The surface this binder covers is mostly greasy. Helices and loops of the target bring together leucines, isoleucines, valines and prolines, interrupted by histidines, arginines and exposed backbone. The target is the mycothiol-dependent maleylpyruvate isomerase metal-binding domain-containing protein from Micromonosporaceae, and the binder is a 66-residue minibinder. Structures and outcomes alike were computed by a structure prediction model, and no experiment has confirmed any of them.

Target sequence: MEVLPAIADERRRIADLVDSLTPAQLETPSLCGDWTIRQVAGHLLAAISKPVTPVLPLLARSGFNIHKANARLAALVADQPPSSLAQGLRDHADSSFRPPIVGYPGQLTDLQVHGQDMRRPLGLPHGLVHDRVRVSLDFLVGGRAVGFAPRRRLAKLRFEASDLDWSWGEGPLVTGPGEALMLAMTGREVALSELDGPGVPILRNRLTSSS
Starting binder: MSKKLTPKEKFLMEVAHFHIVNSGNTDDDPNIIIFDQIELKKADNPDDPEVIEKLDALRKEVEEAL

Folding the sequences together gives this model.
């Protein structure tokens, strides 16, 4: 599977989603922290459009907390008409920009996870492509998933997908749909209801405990 | 007119910008994210002792500042 065409397709699917949502839907909480669906779209556009807001002053105003800086930038970029957000995503859909460290697999994972952060709270169809979910699962467990899945969250657990040929790790089993594995690995606690096995209570504790 | 960034400030901006635009999670310790990024960049340049030395110095400065 070629990763760049998959990234472009996921970016276009998110643009189409944004175009289809009402203002009320855009203000619905996402699965990502305290972000609204609009702010998630803003984050995805900021990730590729490199907005003019200087990052260092933004980080300083956030007390050098990159999560707070990220939320502020996402909100700033989201402060435009939804059609402009969607068009921005389409304008950059075929970008060959390769993020350092996480690379193209990290970009694909960001798009798939955040796409579900937007779709699931609204009860919308989420037909993720199994081969793309496999790429993201490999990325999340591969040791380079900085900012997605801390290594301690996944340690000493066995993960097995029920709907694709994928498994990883050793330890108490966590099994279920590959998408649910991906969402739980990236901190989306609600996905645990789709997972089974003796590893699930362990993973739940890791998601709900402060580190 | 515009403030010119030092090399250290430029690197911190790149690390912060990377996490701002590529984070799929909002509950990780942000300092651990920065340090993990530094260590992975060192691992990607194992045969360049000048890069490794600069990254080690930067890690120490970030630890002292953040």
């Amino acid at each position: 599977m070629e990763v760049l065409p998959a990234i472009a397709d996921e970016r276009r699917r998110i643009a189409d989603l944004v175009d289809s949502l009402t203002p009320a839907q855009l203000e619905t909480p996402s699965l990502c922290g305290d972000w609204t669906i609009r702010q998630v779209a803003g984050h995805l556009l900021a990730a590729i459009s490199k907005p003019v807001t200087p990052v260092l002053p933004l980080l300083a105003r956030s007390g050098f907390n990159i999560h707070k800086a990220n939320a502020r930038l996402a909100a700033l970029v989201a402060d435009q008409p939804p059609s402009s957000l969607a068009q921005g995503l389409r304008d950059h859909a075929d970008s060959s920009f390769r993020p350092p460290i996480v690379g193209y697999p990290g970009q694909l994972t960001d798009l798939q996870v955040h796409g579900q952060d937007m779709r699931r709270p609204l009860g919308l169809p989420h037909g993720l492509v199994h081969d793309r979910v496999r790429v993201s699962l490999d990325f999340l467990v591969g040791g380079r998933a900085v900012g997605f899945a801390p290594r301690r969250r996944l340690a000493k657990l066995r993960f097995e997908a029920s709907d694709l040929d994928w498994s990883w790790g050793e330890g108490p089993l966590v099994t279920g749909p590959g998408e649910a594995l991906m969402l739980a690995m990236t901190g989306r606690e609600v996905a645990l209801s789709e997972l089974d096995g003796p590893g699930v209570p362990i993973l739940r504790n890791r998601l709900t405990s402060s580190s | 007119m515009s403030k010119k960034l030092t090399p250290k400030e430029k690197f911190l901006m790149e690390v912060a910008h990377f996490h701002i635009v590529n984070s799929g999670n909002t509950d990780d310790d942000p300092n651990i994210i920065i340090f993990d990024q530094i260590e992975l960049k060192k691992a990607d340049n194992p045969d360049d002792p000048e890069v490794i030395e600069k990254l080690d110095a930067l890690r120490k400065e970030v630890e002292e500042a953040l």

In the starting model, the binder's helix 1 lay against the target's Val55, Leu56 and Leu59, with Ile20 reaching Ala69 and Leu73. The loop after it ran along the target's Gly147 and His67, and helix 2 covered Ile66, Ile101 and Val146. Two binder aspartates formed salt bridges, Asp28 with the target's Arg153 and Asp44 with its Arg144. Each candidate below changed the template, meaning the best design so far.

## Candidate 1: D36E

This replacement was in helix 2 of the binder, where Asp36 rested against the target's Val146. It was expected to make almost no difference, and the template stayed as it was. The model did not place Glu36 dependably. Both side chains are acidic and differ only modestly in length, which may be why little changed.

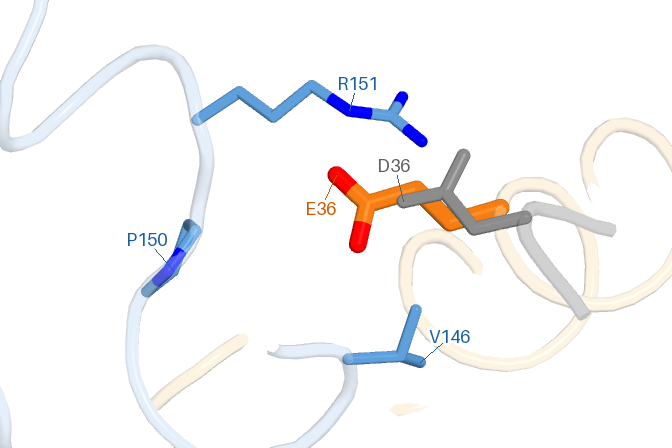
Close-up of D36E, with the old side chain gray, the new one orange, and the target's Val146, Pro150 and Arg151 blue. Throughout, dashed lines are the polar contacts of just the one model drawn; the text follows the consensus of the predictions, so the two can differ.

## Candidate 2: E61L

Glu61 sits in helix 3 of the binder and had no steady contact with the target. Putting leucine there was expected to hurt, so the template was kept. Leu61 had no reliable position either, and the contacts do not explain the loss.

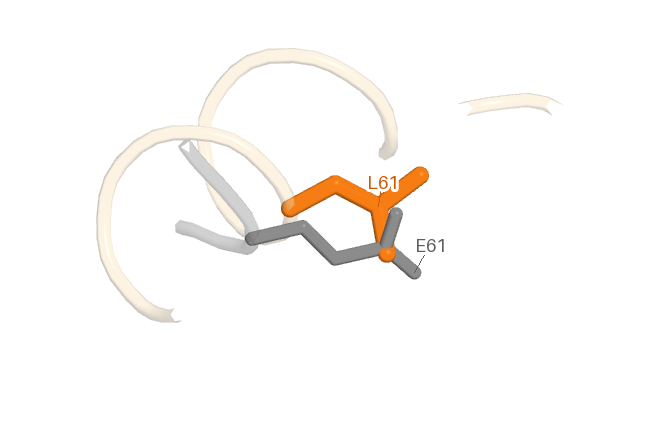
Close-up of E61L, with no target residue near enough to be drawn.

## Candidate 3: G24V

Gly24, in the loop after helix 1, bonded through its backbone to the target's Gly147 and Arg188. The replacement was expected to neither help nor hurt noticeably, and the template did not change. Val24 kept both backbone bonds and touched the target's Asp110, Val113, His114, Phe148 and Thr186. Elsewhere, binder His17 lost Val55, which may have offset the added contact.

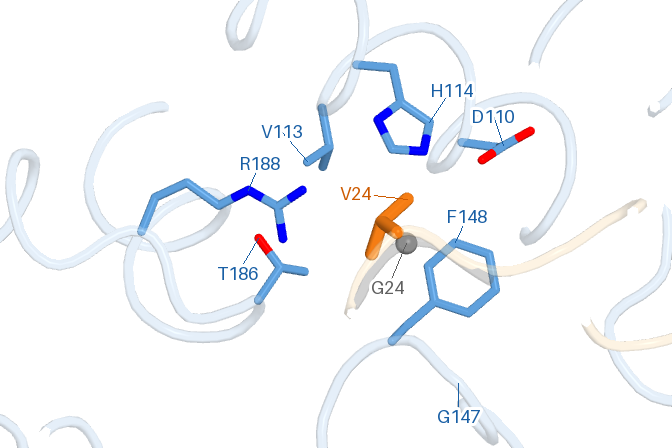
Close-up of G24V, with the target's Asp110, Val113, His114, Gly147, Phe148, Thr186 and Arg188.

## Candidate 4: H19Y

In helix 1, the template's His19 leaned on the target's Ile66. Tyrosine in its place was expected to hurt, and the template was retained. The model gave Tyr19 no trustworthy placement. Its larger side chain may have fitted less easily, though the contacts cannot show this.

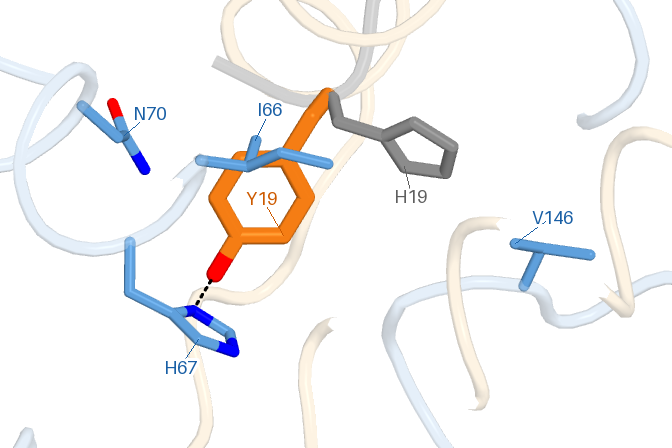
Close-up of H19Y, with the target's Ile66, His67, Asn70 and Val146.

## Candidate 5: P30I + L40R

Both replacements were in helix 2. Pro30 touched the target's Ile66 and His67, while Leu40 touched Ile101 and Arg144. Together they were expected to hurt, leaving the template in place. Neither new side chain was placed with confidence. Arg40 would bring positive charge near the target's Arg144, a plausible cost, but the two effects cannot be separated here.

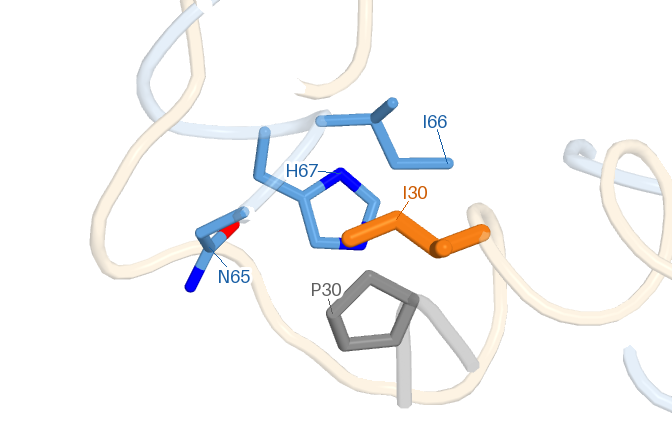
Close-up of P30I, laid onto the earlier design's pose, with the target's Asn65, Ile66 and His67.

## Candidate 6: L40Y

This candidate changed Leu40 alone, again starting from its contacts with the target's Ile101 and Arg144. It was expected to hurt, and the template carried on unaltered. Tyr40 had no dependable position, so the reason stays open; a bulkier, more polar side chain may simply suit this greasy spot less well than leucine.

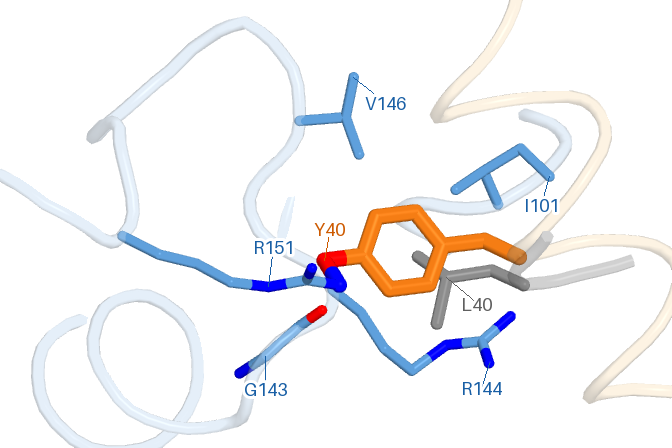
Close-up of L40Y, with the target's Ile101, Gly143, Arg144, Val146 and Arg151.

## Candidate 7: M13E + T26P

Met13, in helix 1, touched the target's Leu56; Thr26, in the loop, touched Trp35. The pair was expected to help and became the new template. The binder shifted on the target. Glu13 now hydrogen-bonded through its side chain to the backbone of Val55 and Leu56 and touched Pro54 and Val55, while Pro26 met His67. Those new hydrogen bonds may have contributed, but the gain belongs to the pair.

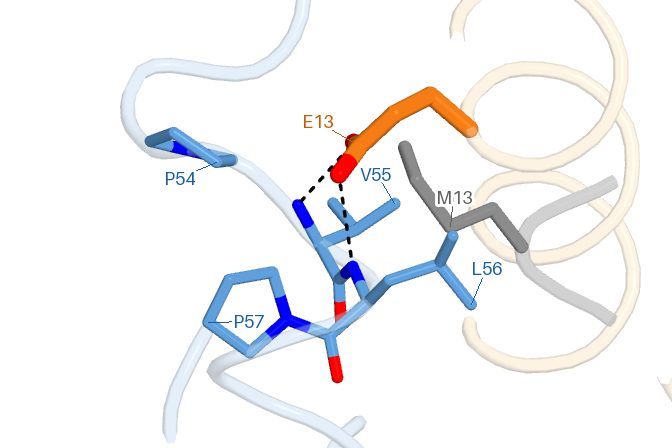
Close-up of M13E, with the target's Pro54, Val55, Leu56 and Pro57.

## Candidate 8: H17Y + N25L

In the new template, the side chain of helix 1's His17 hydrogen-bonded to the backbone of the target's Ala46, and the residue also touched Pro51 and Val55. In the loop, Asn25 bonded through its side chain to the backbone of Thr186 and through its own backbone to His67. Changing both was expected to hurt badly, and the template stood. Neither new residue was placed reliably. Leucine's side chain cannot hydrogen-bond as asparagine's did, a likely part of the loss, but the share of each replacement is unknown.

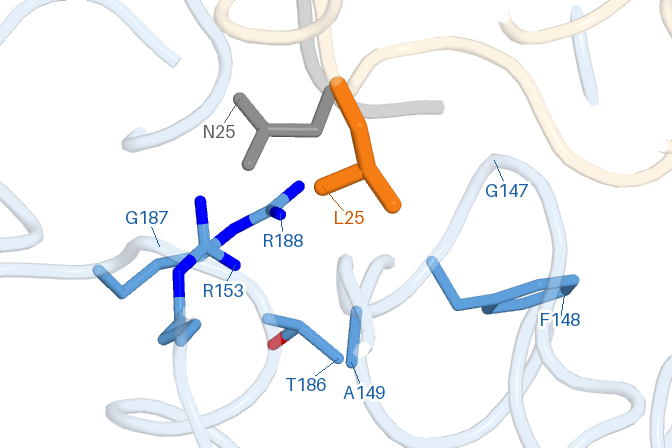
Close-up of N25L, with the target's Gly147, Phe148, Ala149, Arg153, Thr186, Gly187 and Arg188.

## Candidate 9: G24V

The replacement from candidate 3 was repeated on the newer template, where Gly24 again had only its backbone bonds to the target's Gly147 and Arg188. This time it was expected to help, and Val24 entered the template. Both bonds remained, and the side chain touched Asp110, His114, Phe148 and Thr186. Added nonpolar contact is the likely benefit, even though neighbouring Ser23 lost its contacts with Ile66 and Asn70.

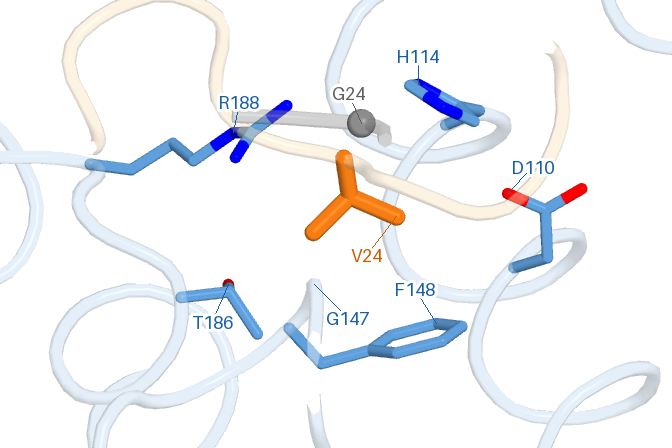
Close-up of G24V on the newer template, with the target's Asp110, His114, Gly147, Phe148, Thr186 and Arg188.

## Candidate 10: E61Y

By now helix 3's Glu61 touched the target's Phe64. Tyrosine there was expected to hurt, and the template was not replaced. Tyr61 touched the same Phe64, so the listed contacts offer no explanation.

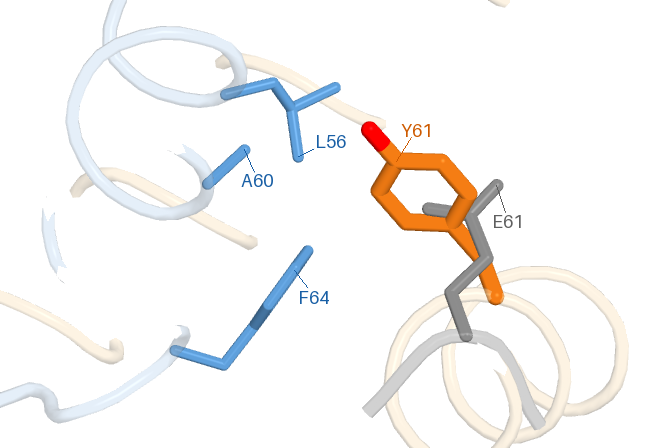
Close-up of E61Y, with the target's Leu56, Ala60 and Phe64.

## Candidate 11: F18D

Phe18, in helix 1, lay against the target's Pro100 and Ile101. Its replacement by aspartate was expected to help greatly, and the result became the template. Asp18 kept only Pro100, so its own contacts do not account for the gain. Nearby, binder His17 gained Ala47, and Ile20 gained Ile66 and Leu73 while losing Asn70; that added nonpolar contact may be part of the answer.

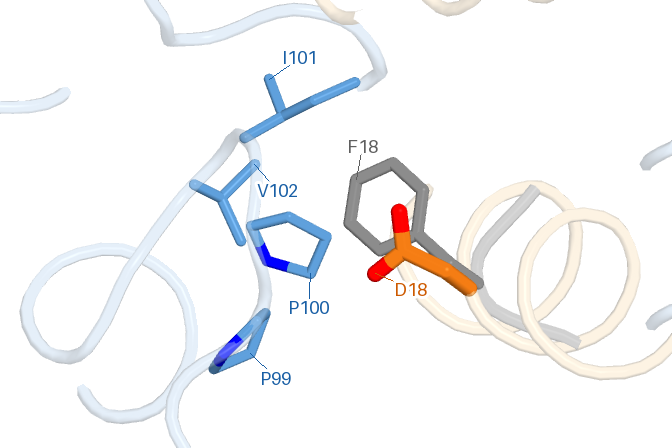
Close-up of F18D, with the target's Pro99, Pro100, Ile101 and Val102.

## Candidate 12: P26N

The loop's Pro26 touched the target's Cys32 and His67. Asparagine was expected to hurt, so proline stayed in the template. Asn26 kept His67 but lost Cys32. Ser23 and Asn25 each gained a side-chain hydrogen bond to the target's backbone, which evidently did not compensate. A polar side chain may be less suited than proline to this contact.

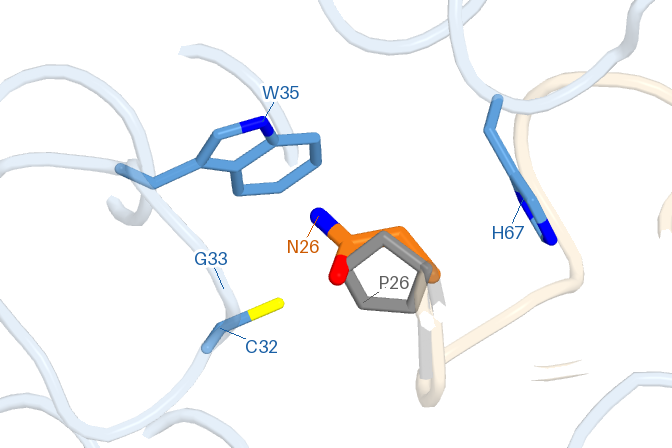
Close-up of P26N, with the target's Cys32, Gly33, Trp35 and His67.

## Candidate 13: E13Y

Glu13 still bonded through its side chain to the backbone of the target's Val55 and Leu56, and touched Pro54 and Val55. Tyrosine was expected to hurt badly, and the template held. Tyr13 kept only the contact with Val55, and binder Leu12 and Ala16 both lost Leu56. The missing hydrogen bonds probably mattered.

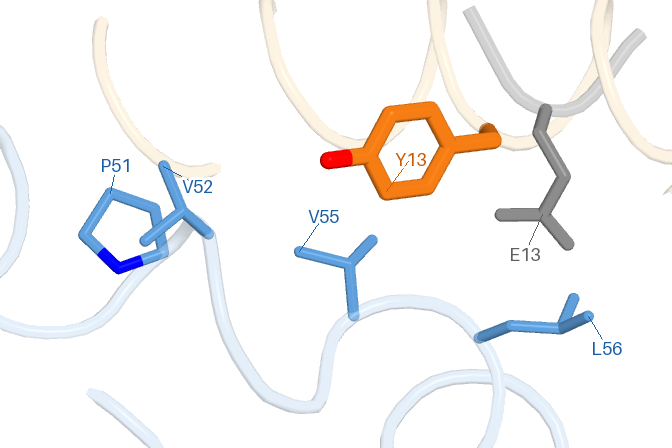
Close-up of E13Y, with the old binder laid onto the new pose and the target's Pro51, Val52, Val55 and Leu56.

## Candidate 14: V24G + K41I

Val24 touched the target's His114, Phe148 and Thr186 and bonded through its backbone to Gly147 and Arg188. Lys41, in helix 2, touched Ile101. The combination was expected to hurt badly, and the template was kept. Gly24 retained only the bond to Gly147, while Ile41 still met Ile101. Losing valine's side chain is a reasonable suspect, but the two replacements were not tested apart.

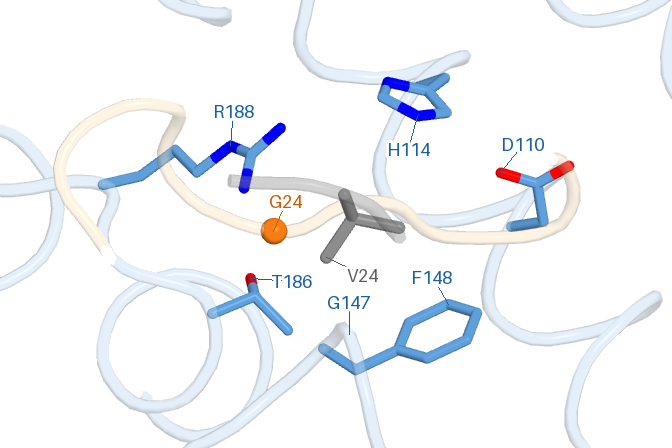
Close-up of V24G, with the target's Asp110, His114, Gly147, Phe148, Thr186 and Arg188.

## Candidate 15: V24Y

Here Val24, with the same contacts as before, was changed alone. Tyrosine was expected to hurt badly, and valine remained in the template. Tyr24 kept the backbone bond to the target's Gly147 but lost the one to Arg188 and all of valine's side-chain contacts. It was probably too large for the space valine had filled.

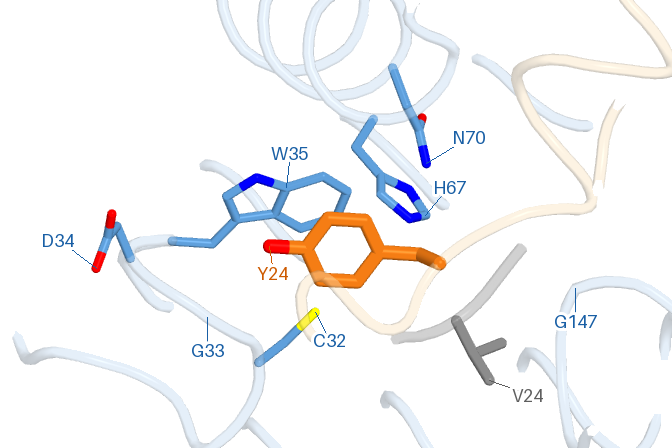
Close-up of V24Y, with the target's Cys32, Gly33, Asp34, Trp35, His67, Asn70 and Gly147.

## Candidate 16: E13K

The last replacement returned to Glu13 and its side-chain bonds to the backbone of the target's Val55 and Leu56. Lysine was expected to hurt badly, and the template stayed. Lys13 touched Leu56 but made neither hydrogen bond, and Ala16 lost Val55 and Leu56. Reversing the charge probably removed what made glutamate useful.

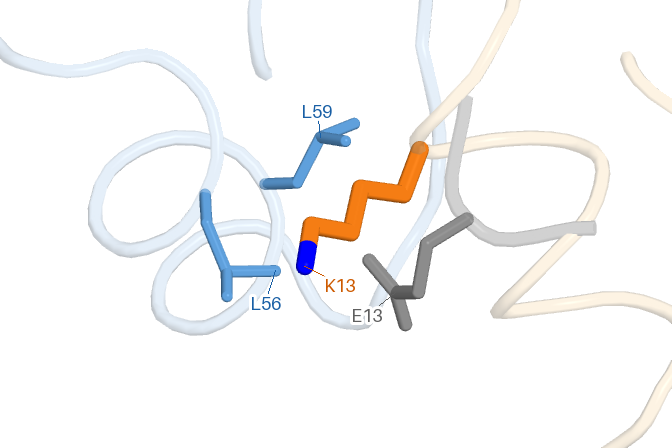
Close-up of E13K, with the old binder laid onto the new pose and the target's Leu56 and Leu59.

## The best design and what the target wants

The best design overall was candidate 11, which carries M13E, T26P, G24V and F18D and was predicted to be far better than the start.

Final binder: MSKKLTPKEKFLEEVAHDHIVNSVNPDDDPNIIIFDQIELKKADNPDDPEVIEKLDALRKEVEEAL

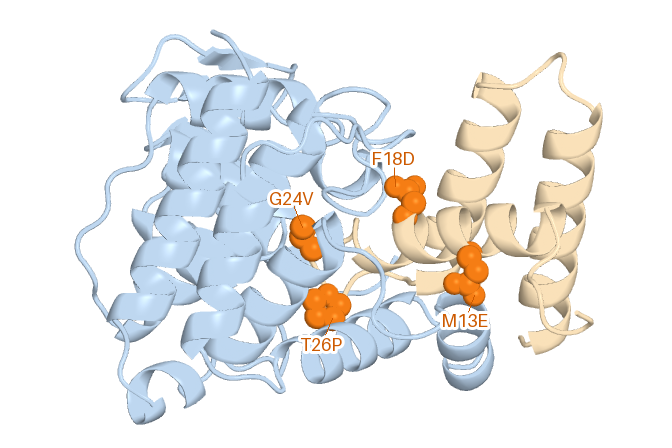
The whole final complex, with the target pale blue, the binder pale orange, and the side chains that differ from the start shown as orange spheres.

At position 13, the predictions favor glutamate, whose side chain can hydrogen-bond to the target's backbone at Val55 and Leu56; tyrosine and lysine both looked much worse. Its advantage over methionine is less certain, because that change came with T26P. Position 24 favors a small nonpolar side chain beside His114, Phe148 and Thr186. Valine's benefit depended on the template, tyrosine looked too big, and the return to glycine was tested only alongside K41I.

Position 18 favors aspartate over phenylalanine, for reasons the contacts leave partly open. At 26, proline was preferred to asparagine near Cys32 and His67. Leucine suits position 40, against Ile101: tyrosine was predicted to be worse, as was arginine when paired with P30I. His19 and Glu61 are also best left alone on this evidence, while position 36 tolerated either acid.

His17 and Asn25 deserve caution, since changing both was costly and neither was tested singly. Ile20, packed among Val55, Leu59, Ile66, Ala69 and Leu73, and the salt bridges from Asp28 to Arg153 and Asp44 to Arg144 were never tested, but the final model relies on them. Overall, the predictions favor compact nonpolar side chains over the greasy patches and polar ones where the target's backbone is open to hydrogen bonding, and they warn against adding bulk without checking the fit.